# Shaping an antibody around a BolA glutamine

A glutamine sits on a strand of our target, a BolA family transcriptional regulator from a Planctomycetota bacterium, where both chains of an antibody Fv meet it. The heavy chain also reaches the surrounding loops, while the light chain rests against a helix. All structures and binding outcomes here are computed, and none has been measured.

Target sequence: MENQDIAKIITDAISGASCEVTDLTGTADHWGVKVVWSGFAELPLIQQHKKVMEAVRPYMTDGTNEIHAVQISTFSEND

Starting antibody: VH: QVQLQQPGAELVQPGTSVRLSCKASGYTFTDKLLHWVKQRPGQGLEWIGEIYPSTGNTNYNEKFKTKATLTVDKSSSTAYMQLSSLTSEDSAVYYCTRTFEFSFAFGYWGQGTLVTVSA VL: DIQMTQSPASLSASVGETVTITCRASGNIDYFVAWYQQKQGKSPQLLVYNALFLLDGVPSRFSGSESGTQYSLKINSLQPEDFGSYYCQHAYSIPYTFGSGTKLELK

The predicted pose of the binder on its target:
Amino acid sequence: MENQDIAKIITDAISGASCEVTDLTGTADHWGVKVVWSGFAELPLIQQHKKVMEAVRPYMTDGTNEIHAVQISTFSEND
Amino acid sequence: QVQLQQPGAELVQPGTSVRLSCKASGYTFTDKLLHWVKQRPGQGLEWIGEIYPSTGNTNYNEKFKTKATLTVDKSSSTAYMQLSSLTSEDSAVYYCTRTFEFSFAFGYWGQGTLVTVSA
Amino acid sequence: DIQMTQSPASLSASVGETVTITCRASGNIDYFVAWYQQKQGKSPQLLVYNALFLLDGVPSRFSGSESGTQYSLKINSLQPEDFGSYYCQHAYSIPYTFGSGTKLELK
Repeated sequence: MENQDIAKIITDAISGASCEVTDLTGTADHWGVKVVWSGFAELPLIQQHKKVMEAVRPYMTDGTNEIHAVQISTFSEND
Repeated sequence: QVQLQQPGAELVQPGTSVRLSCKASGYTFTDKLLHWVKQRPGQGLEWIGEIYPSTGNTNYNEKFKTKATLTVDKSSSTAYMQLSSLTSEDSAVYYCTRTFEFSFAFGYWGQGTLVTVSA
Repeated sequence: DIQMTQSPASLSASVGETVTITCRASGNIDYFVAWYQQKQGKSPQLLVYNALFLLDGVPSRFSGSESGTQYSLKINSLQPEDFGSYYCQHAYSIPYTFGSGTKLELK
């Protein structure tokens, strides 16, 4: 997987979101993900993260195992 | 169930080296970052460094860059840390620990190895 | 390097009380904070990641919070098994650093 593949998985699941992706290890399996979506303003942080977790879970250990770890952050607006 | 097995204790002489082991089970060893953490009695925790078993690539805390060397043996699912030029300041419990799936925090810990550097 | 300033260093409390432990980060860490529990003679165990999220199996009486660079762990209605040491840690960037710890003792 590439950075844009990770971003597309998330933006397909959360319409209108933007996603900044970092490859922590240089091996395309440990990702930092920063998701910005105005709709998060209406959700508690736990529910914001659950939306991102559900989007990536099919690609993790219990799915395709293409993603080995992901560090998720969510914001309702850009910093 | 993820397990990281470490020997309980090592008694070593000053000026020598020691190699600590961490045998992983319950997951695919090459899939996750491993970390090493030092804890001296009555002091807090210090991150020593990390290794990615898939590549052998390492990152070190600058404090430990000349003290510690991290390696892996993929065939035995075992990580190693060598501590060199031992002094009494190296007497501590050393943990191996594995990254968590949804954070780069330390989700799973070995039981620790007590290293005692005796005069 | 980012430092985590943890307080208090020790805390005495009774079963059933509510306690709060705090950490302040010296710089921005985007709420990438973990909390660990360490019982006497045992390894640390992860309780909370990303400031707010409980690991599966951690009782709901534990909760994390964040405000700017300040992060807190709250334990409601203390149980006997909650006594031990607690550490915060940032997981934002290397080097990862820990708070100095809080020893929670039975009063």

Antibody residues carry H: or L: for the heavy or light chain, while target residues, such as that glutamine, Gln71, have no prefix. Numbering is sequential along each chain. Each candidate is built from and compared with the reference, the best design so far.

## The helix face and the Gln71 strand

If the antibody takes on L:Phe53 to Arg, its engagement with the target will likely be severely impaired. The phenylalanine lies against Ile46 and His49, whereas the variant has no reliable predicted placement. A flexible, charged side chain may be a poor replacement for a ring on this helix.

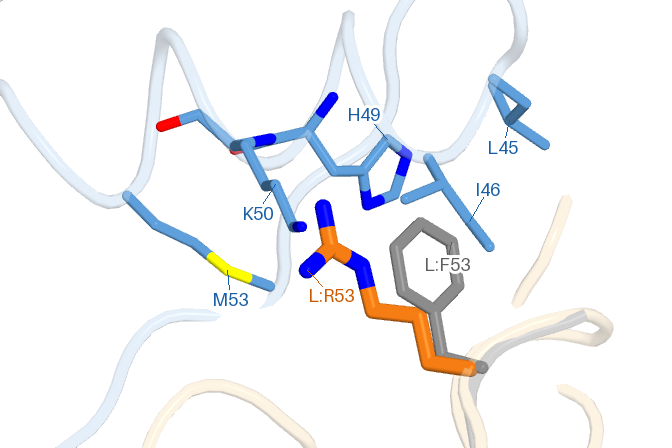
L:Phe53 to Arg, overlaid on the reference pose, with the old side chain gray, the new one orange, and target residues including Ile46 and His49 blue. These views use one predicted model apiece and draw its polar contacts as dashes; the text goes by what most predictions agree on, which may be fewer bonds.

Together, H:Phe104 to Leu, L:Phe32 to His and L:Ile94 to Leu strengthen predicted binding, making this candidate the reference. H:Leu104 keeps Leu24 and Gln71 but gives up close packing with His30 and Trp31. L:His32 still touches Gln71 and replaces packing with hydrogen bonds to Ser73 and the Ile72 backbone. That polar fit may offset the loss of H:Ser103's bonds to Val70 and Gln71, though no substitution is isolated. Neither residue at L:94 makes steady contact.

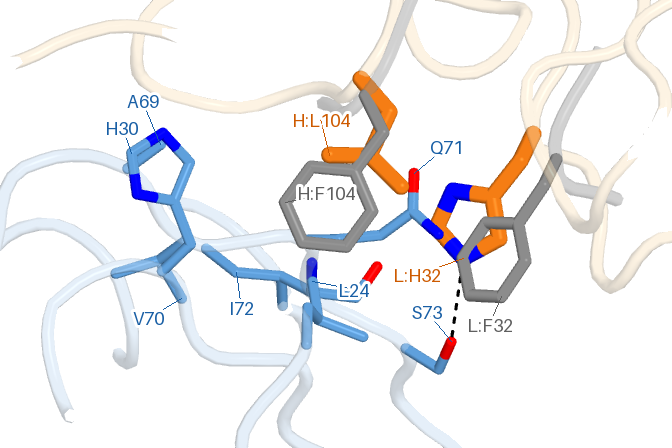
H:Phe104 to Leu and L:Phe32 to His, with Leu24, Gln71, Ile72 and Ser73.

## The loops around His30 and His68

H:Leu33 to Phe is predicted to render the antibody far less potent at binding. Leucine nestles against Thr25 and His30, and with phenylalanine the complex becomes uncertain. Both are hydrophobic, so size or shape is the likely problem.

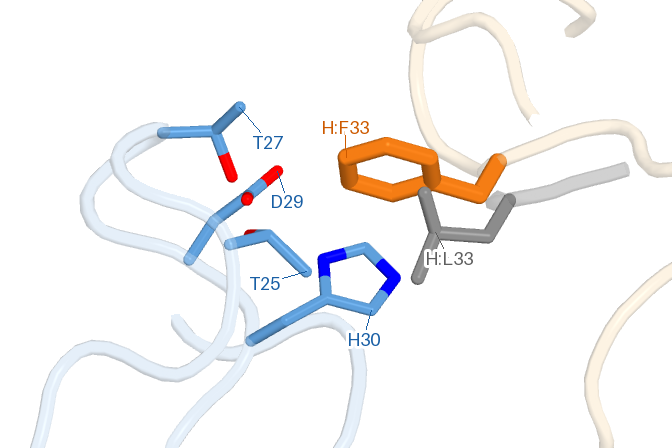
H:Leu33 to Phe beside Thr25, Thr27, Asp29 and His30.

With H:Asp31 to Asn, H:Leu33 to Phe and H:Ser103 to Asp, engagement will likely be greatly impaired. In the reference, H:Asp31 hydrogen-bonds to Asn65 and His68, while H:Ser103 only grazes the strand. No dependable new contacts emerge, and H:Phe33, damaging alone, could account for the result.

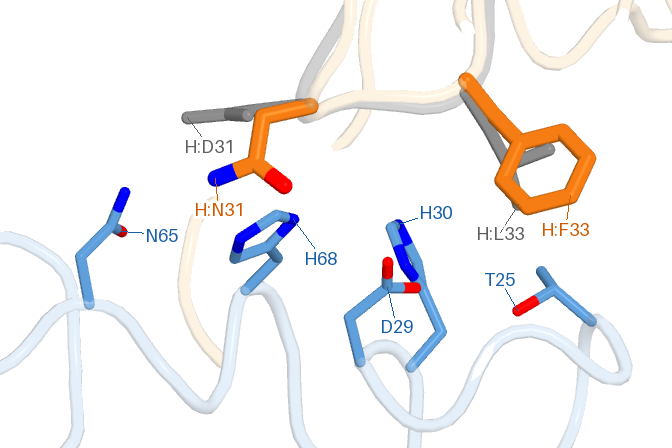
H:Asp31 to Asn and H:Leu33 to Phe, overlaid on the reference pose near Thr25, His30, Asn65 and His68.

Pairing H:Asp31 to Asn with L:Tyr92 to Leu weakens modelled binding. Asparagine keeps the His68 contacts but loses the bond to Asn65, which may prefer a charged acceptor. L:92 skims Gln71 either way, but H:Leu104 loses its backbone bond to that glutamine, so either substitution could be responsible.

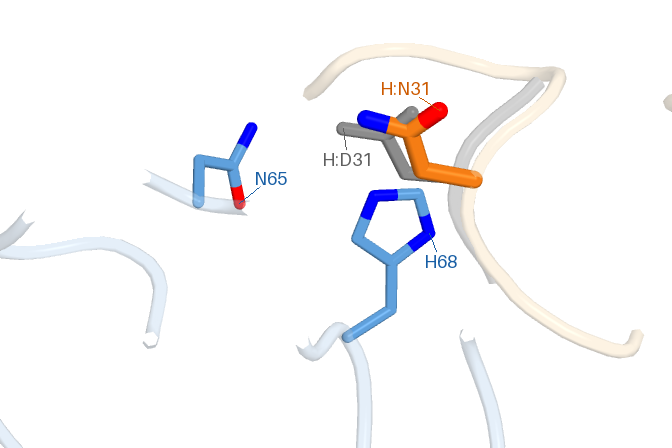
H:Asp31 to Asn with Asn65 and His68.

L:Tyr96 to Trp renders the antibody a much poorer binder in the prediction, with no trustworthy pose. The tyrosine has no steady target contact, so the contacts do not explain this loss.

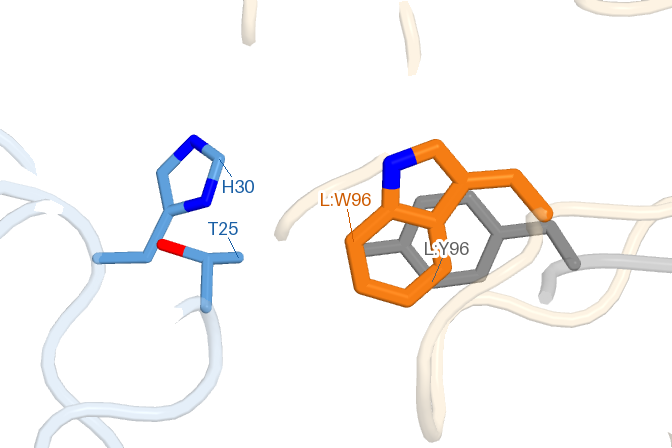
L:Tyr96 to Trp near Thr25 and His30.

## The His49 region and the Thr25 loop

If the antibody adopts H:Leu33 to Phe, H:Phe102 to Ile and L:Tyr31 to Ile, engagement is expected to fall sharply. In the reference, H:Phe102 covers Met53 and Met60, and L:Tyr31 leans on Leu45 while hydrogen-bonding to His49 and Thr74. An isoleucine side chain cannot make those bonds, but with H:Phe33 present and the pose unresolved, the cost of either isoleucine is unknown.

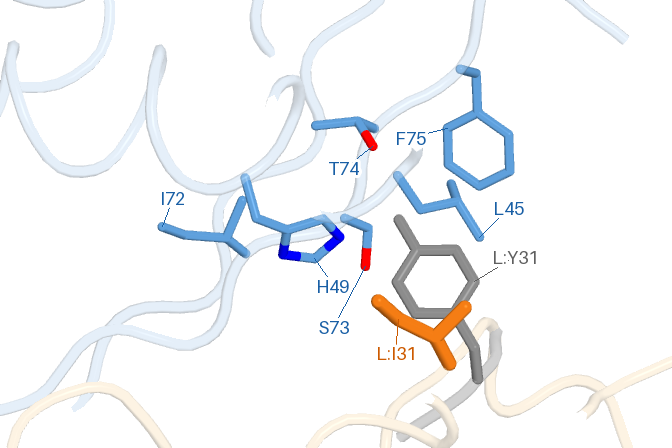
L:Tyr31 to Ile with Leu45, His49, Ser73 and Thr74.

Combining H:Leu33 to Phe with L:Ser93 to Tyr greatly weakens predicted binding. L:Ser93 has no lasting target contact, and the variant cannot be placed reliably. The tyrosine evidently does not make up for the suspected crowding near Thr25 and His30.

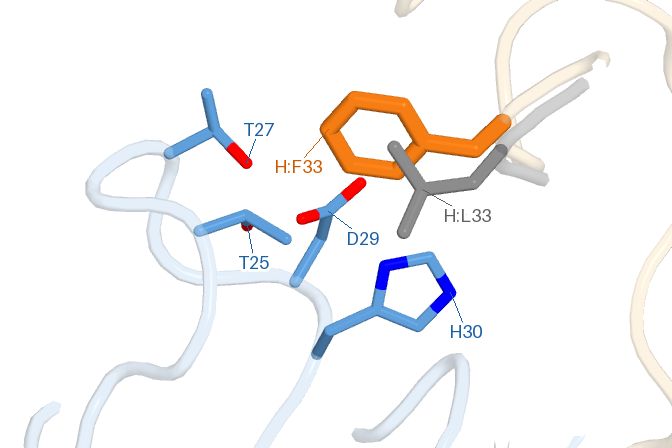
H:Leu33 to Phe against the loop bearing Thr25, Thr27 and His30.

L:Tyr31 to Phe plus L:Phe53 to Glu is expected to make the antibody far less potent at binding. The first removes a hydrogen-bonding hydroxyl near His49 and Thr74. The second puts a charge where a ring meets Ile46, His49 and Met53. Either could explain why no convincing complex emerges.

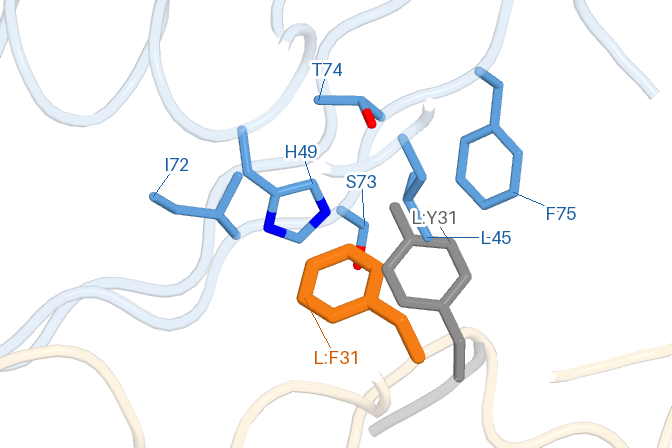
L:Tyr31 to Phe, overlaid on the reference pose beside Leu45, His49 and Thr74.

## The Val70 backbone and its surroundings

If the antibody takes on H:Lys32 to Tyr, H:Ser103 to Asp and L:Tyr96 to Trp, engagement will likely be enhanced, and all three enter the reference. H:Tyr32 trades lysine's bond to the His68 backbone for packing against His68 and a hydrogen bond to Thr61. H:Asp103 regains the backbone pairing with Val70, while L:Trp96 just brushes Thr25. Nearby, H:Leu33 gains contacts with Thr27 and His30 as H:Tyr52 leaves Thr25 and His30.

Both H:Asp103 and L:Trp96 appear in earlier losing candidates, the tryptophan on its own. A substitution's effect can evidently depend on its company.

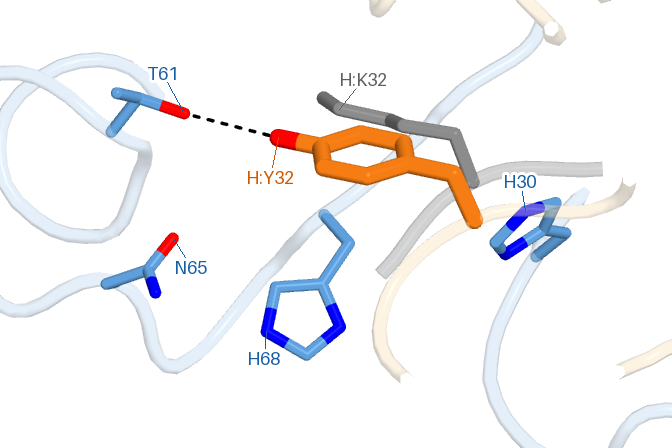
H:Lys32 to Tyr with Thr61, Asn65 and His68.

H:Glu101 to Val with L:Asp30 to Phe strengthens computed binding, and both are carried forward. Valine preserves the backbone bond to Val70 and adds packing against Met60. Phenylalanine settles on Phe75, which the aspartate hardly reaches. Each swaps an acid for a nonpolar group beside a nonpolar partner, a plausible benefit, though their shares cannot be separated.

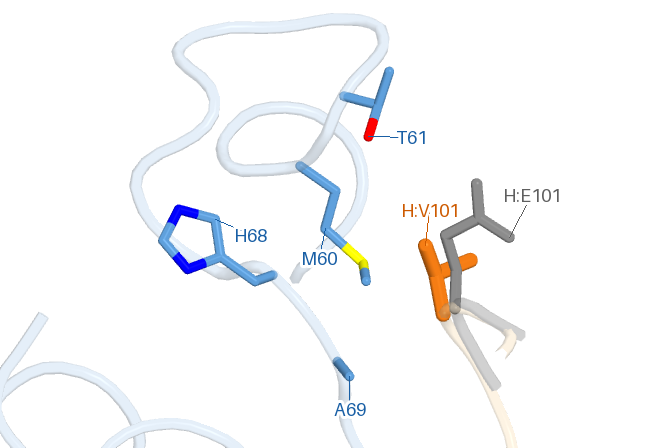
H:Glu101 to Val with Met60, Thr61, His68 and Ala69.

H:Tyr52 to Asn, H:Asn57 to Tyr and H:Asp103 to Leu together render the antibody a far weaker predicted binder. H:Tyr52 rests on Thr27 and hydrogen-bonds to Asp29, contacts a shorter asparagine might miss. H:Asn57 only skirts Gly26, and H:Asp103 meets Val70 through its backbone. Without a credible new pose, the cause stays open.

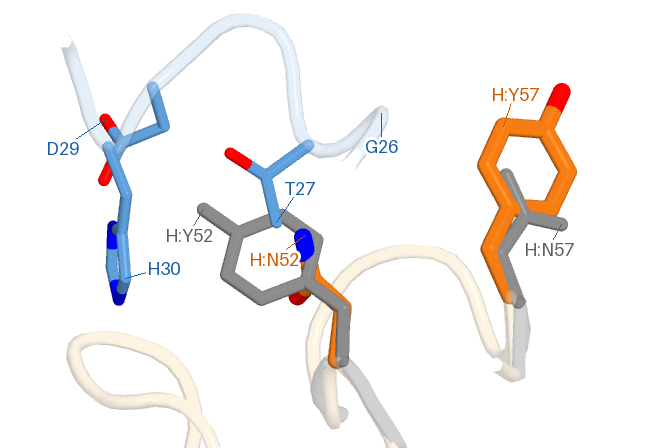
H:Tyr52 to Asn and H:Asn57 to Tyr, overlaid on the reference pose near Gly26, Thr27 and Asp29.

## Across the strand, helix and Asp29 loop

With H:Glu50 to Thr, L:His32 to Thr and L:Phe53 to Asp, engagement will likely suffer badly. H:Glu50 makes only glancing contact with Thr25, but L:His32 bonds to Ser73, and L:Phe53 spans Ile46, His49, Lys50 and Met53. The pose becomes uncertain, as with the other charged residues at L:53, although the threonines may contribute.

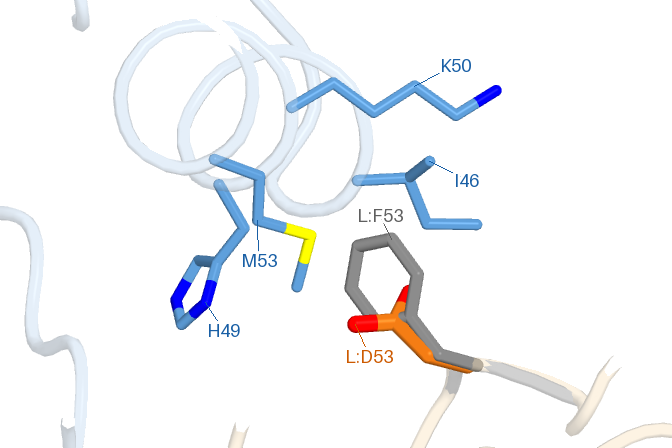
L:Phe53 to Asp, overlaid on the reference pose against Ile46, His49, Lys50 and Met53.

L:Ala91 to Thr strengthens predicted binding and joins the reference. Both residues bond to Gln71 through their backbone, so direct contacts do not explain the gain. The effect may be indirect: H:Leu104 shifts its packing from His30, which it touches again in the preceding reference, to Thr25, and L:Tyr92 loses a backbone bond to Gln71.

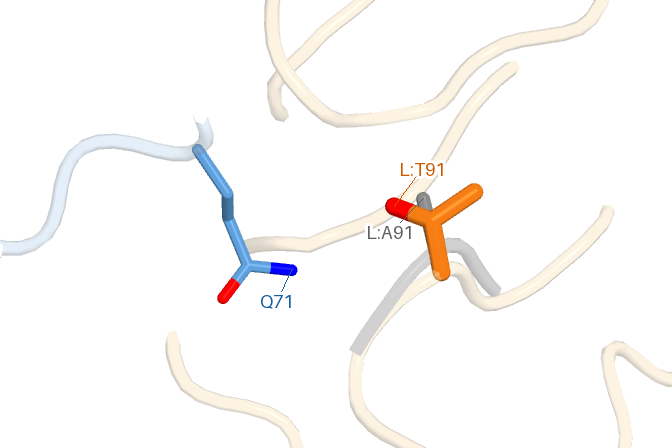
L:Ala91 to Thr beside Gln71.

H:Phe102 to Leu, L:Tyr31 to Ala and L:Phe53 to Tyr are predicted to leave the antibody much less potent at binding. H:Leu102 retains Met53 but loses Met60, Val70 and Ile72, and L:Ala31 scarcely reaches Leu45. L:Tyr53 gains a bond to the Ile46 backbone while giving up Lys50 and Met53. The lost packing probably outweighs that new bond.

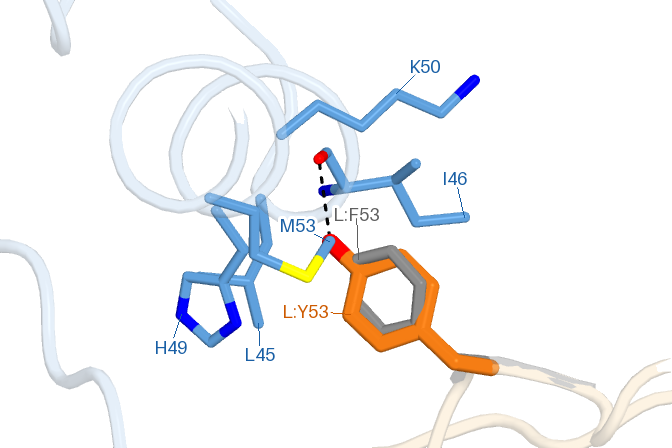
L:Phe53 to Tyr with Ile46, His49, Lys50 and Met53.

If the antibody acquires H:Tyr52 to Leu and H:Asp103 to Tyr, engagement will likely be severely impaired. Leucine cannot supply tyrosine's hydrogen bond to Asp29, and a bulky ring at H:103 might disturb the pairing with Val70. No reliable structure is available to distinguish these possibilities.

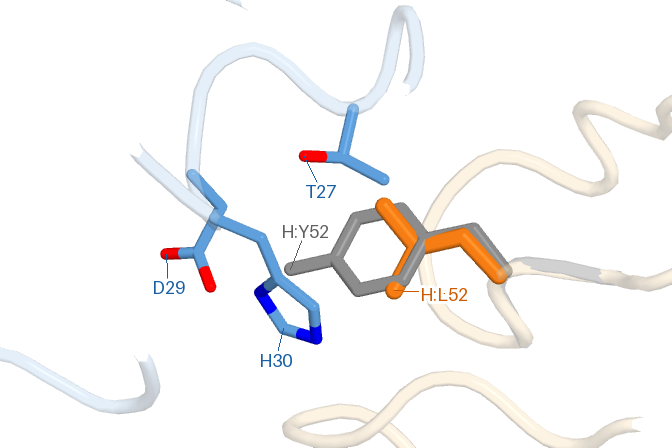
H:Tyr52 to Leu, overlaid on the reference pose near Thr27, Asp29 and His30.

H:Tyr32 to His, H:Val101 to Glu and L:His32 to Phe greatly weaken modelled binding and leave the pose in doubt. They alter the side chains that meet His68, Met60 and Ser73, respectively. The latter two restore starting residues, plausibly undoing the nonpolar contact with Met60 and the hydrogen bond to Ser73.

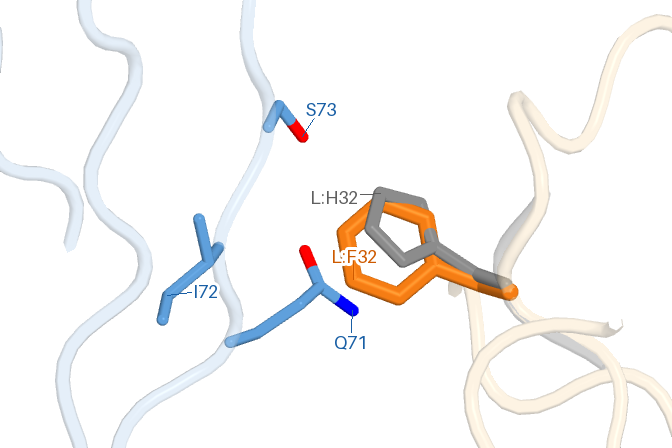
L:His32 to Phe, overlaid on the reference pose beside Gln71, Ile72 and Ser73.

## The whole interface

The best design is the reference established by L:Ala91 to Thr, and it is predicted to bind far better than the start. It also carries H:Tyr32, H:Val101, H:Asp103, H:Leu104, L:Phe30, L:His32, L:Leu94 and L:Trp96.

Final antibody: VH: QVQLQQPGAELVQPGTSVRLSCKASGYTFTDYLLHWVKQRPGQGLEWIGEIYPSTGNTNYNEKFKTKATLTVDKSSSTAYMQLSSLTSEDSAVYYCTRTFVFDLAFGYWGQGTLVTVSA VL: DIQMTQSPASLSASVGETVTITCRASGNIFYHVAWYQQKQGKSPQLLVYNALFLLDGVPSRFSGSESGTQYSLKINSLQPEDFGSYYCQHTYSLPWTFGSGTKLELK

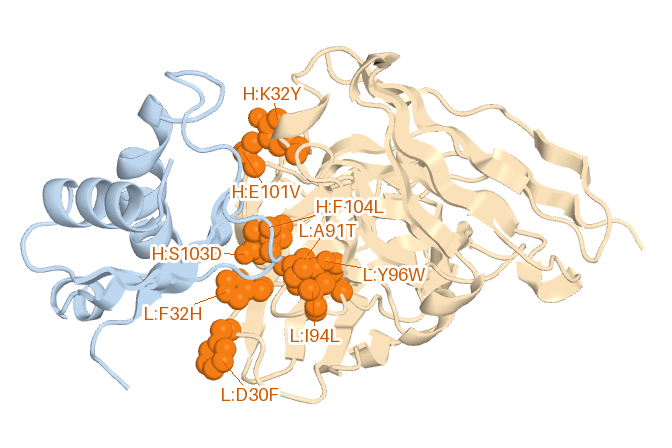
The final complex, with the target pale blue, the antibody pale orange, and side chains that differ from the start as orange spheres.

The predictions favor nonpolar cover for the helix and nearby hydrophobic residues: L:Phe53 across Ile46, His49 and Met53, H:Phe102 on Met53 and Met60, H:Val101 on Met60, and L:Phe30 on Phe75. Along the strand they favor hydrogen bonds, from the backbones of H:101 and H:103 to Val70, from the L:Thr91 backbone to Gln71, and from L:His32 to Ser73. In the loops, the preferred design offers an acid at H:31 to Asn65 and His68, tyrosines at H:32 and H:52 to His68 and Asp29, and leucines at H:33 and H:104 around Thr25.

The clearest things to avoid are phenylalanine at H:33 and a charge at L:53. Trimming the aromatics at H:52, H:102 or L:31 also looks unfavorable, as does a large hydrophobic residue at H:103, though that evidence comes only from combined substitutions. Tryptophan at L:96 is disfavored as a lone substitution and fares well here only alongside H:Tyr32 and H:Asp103.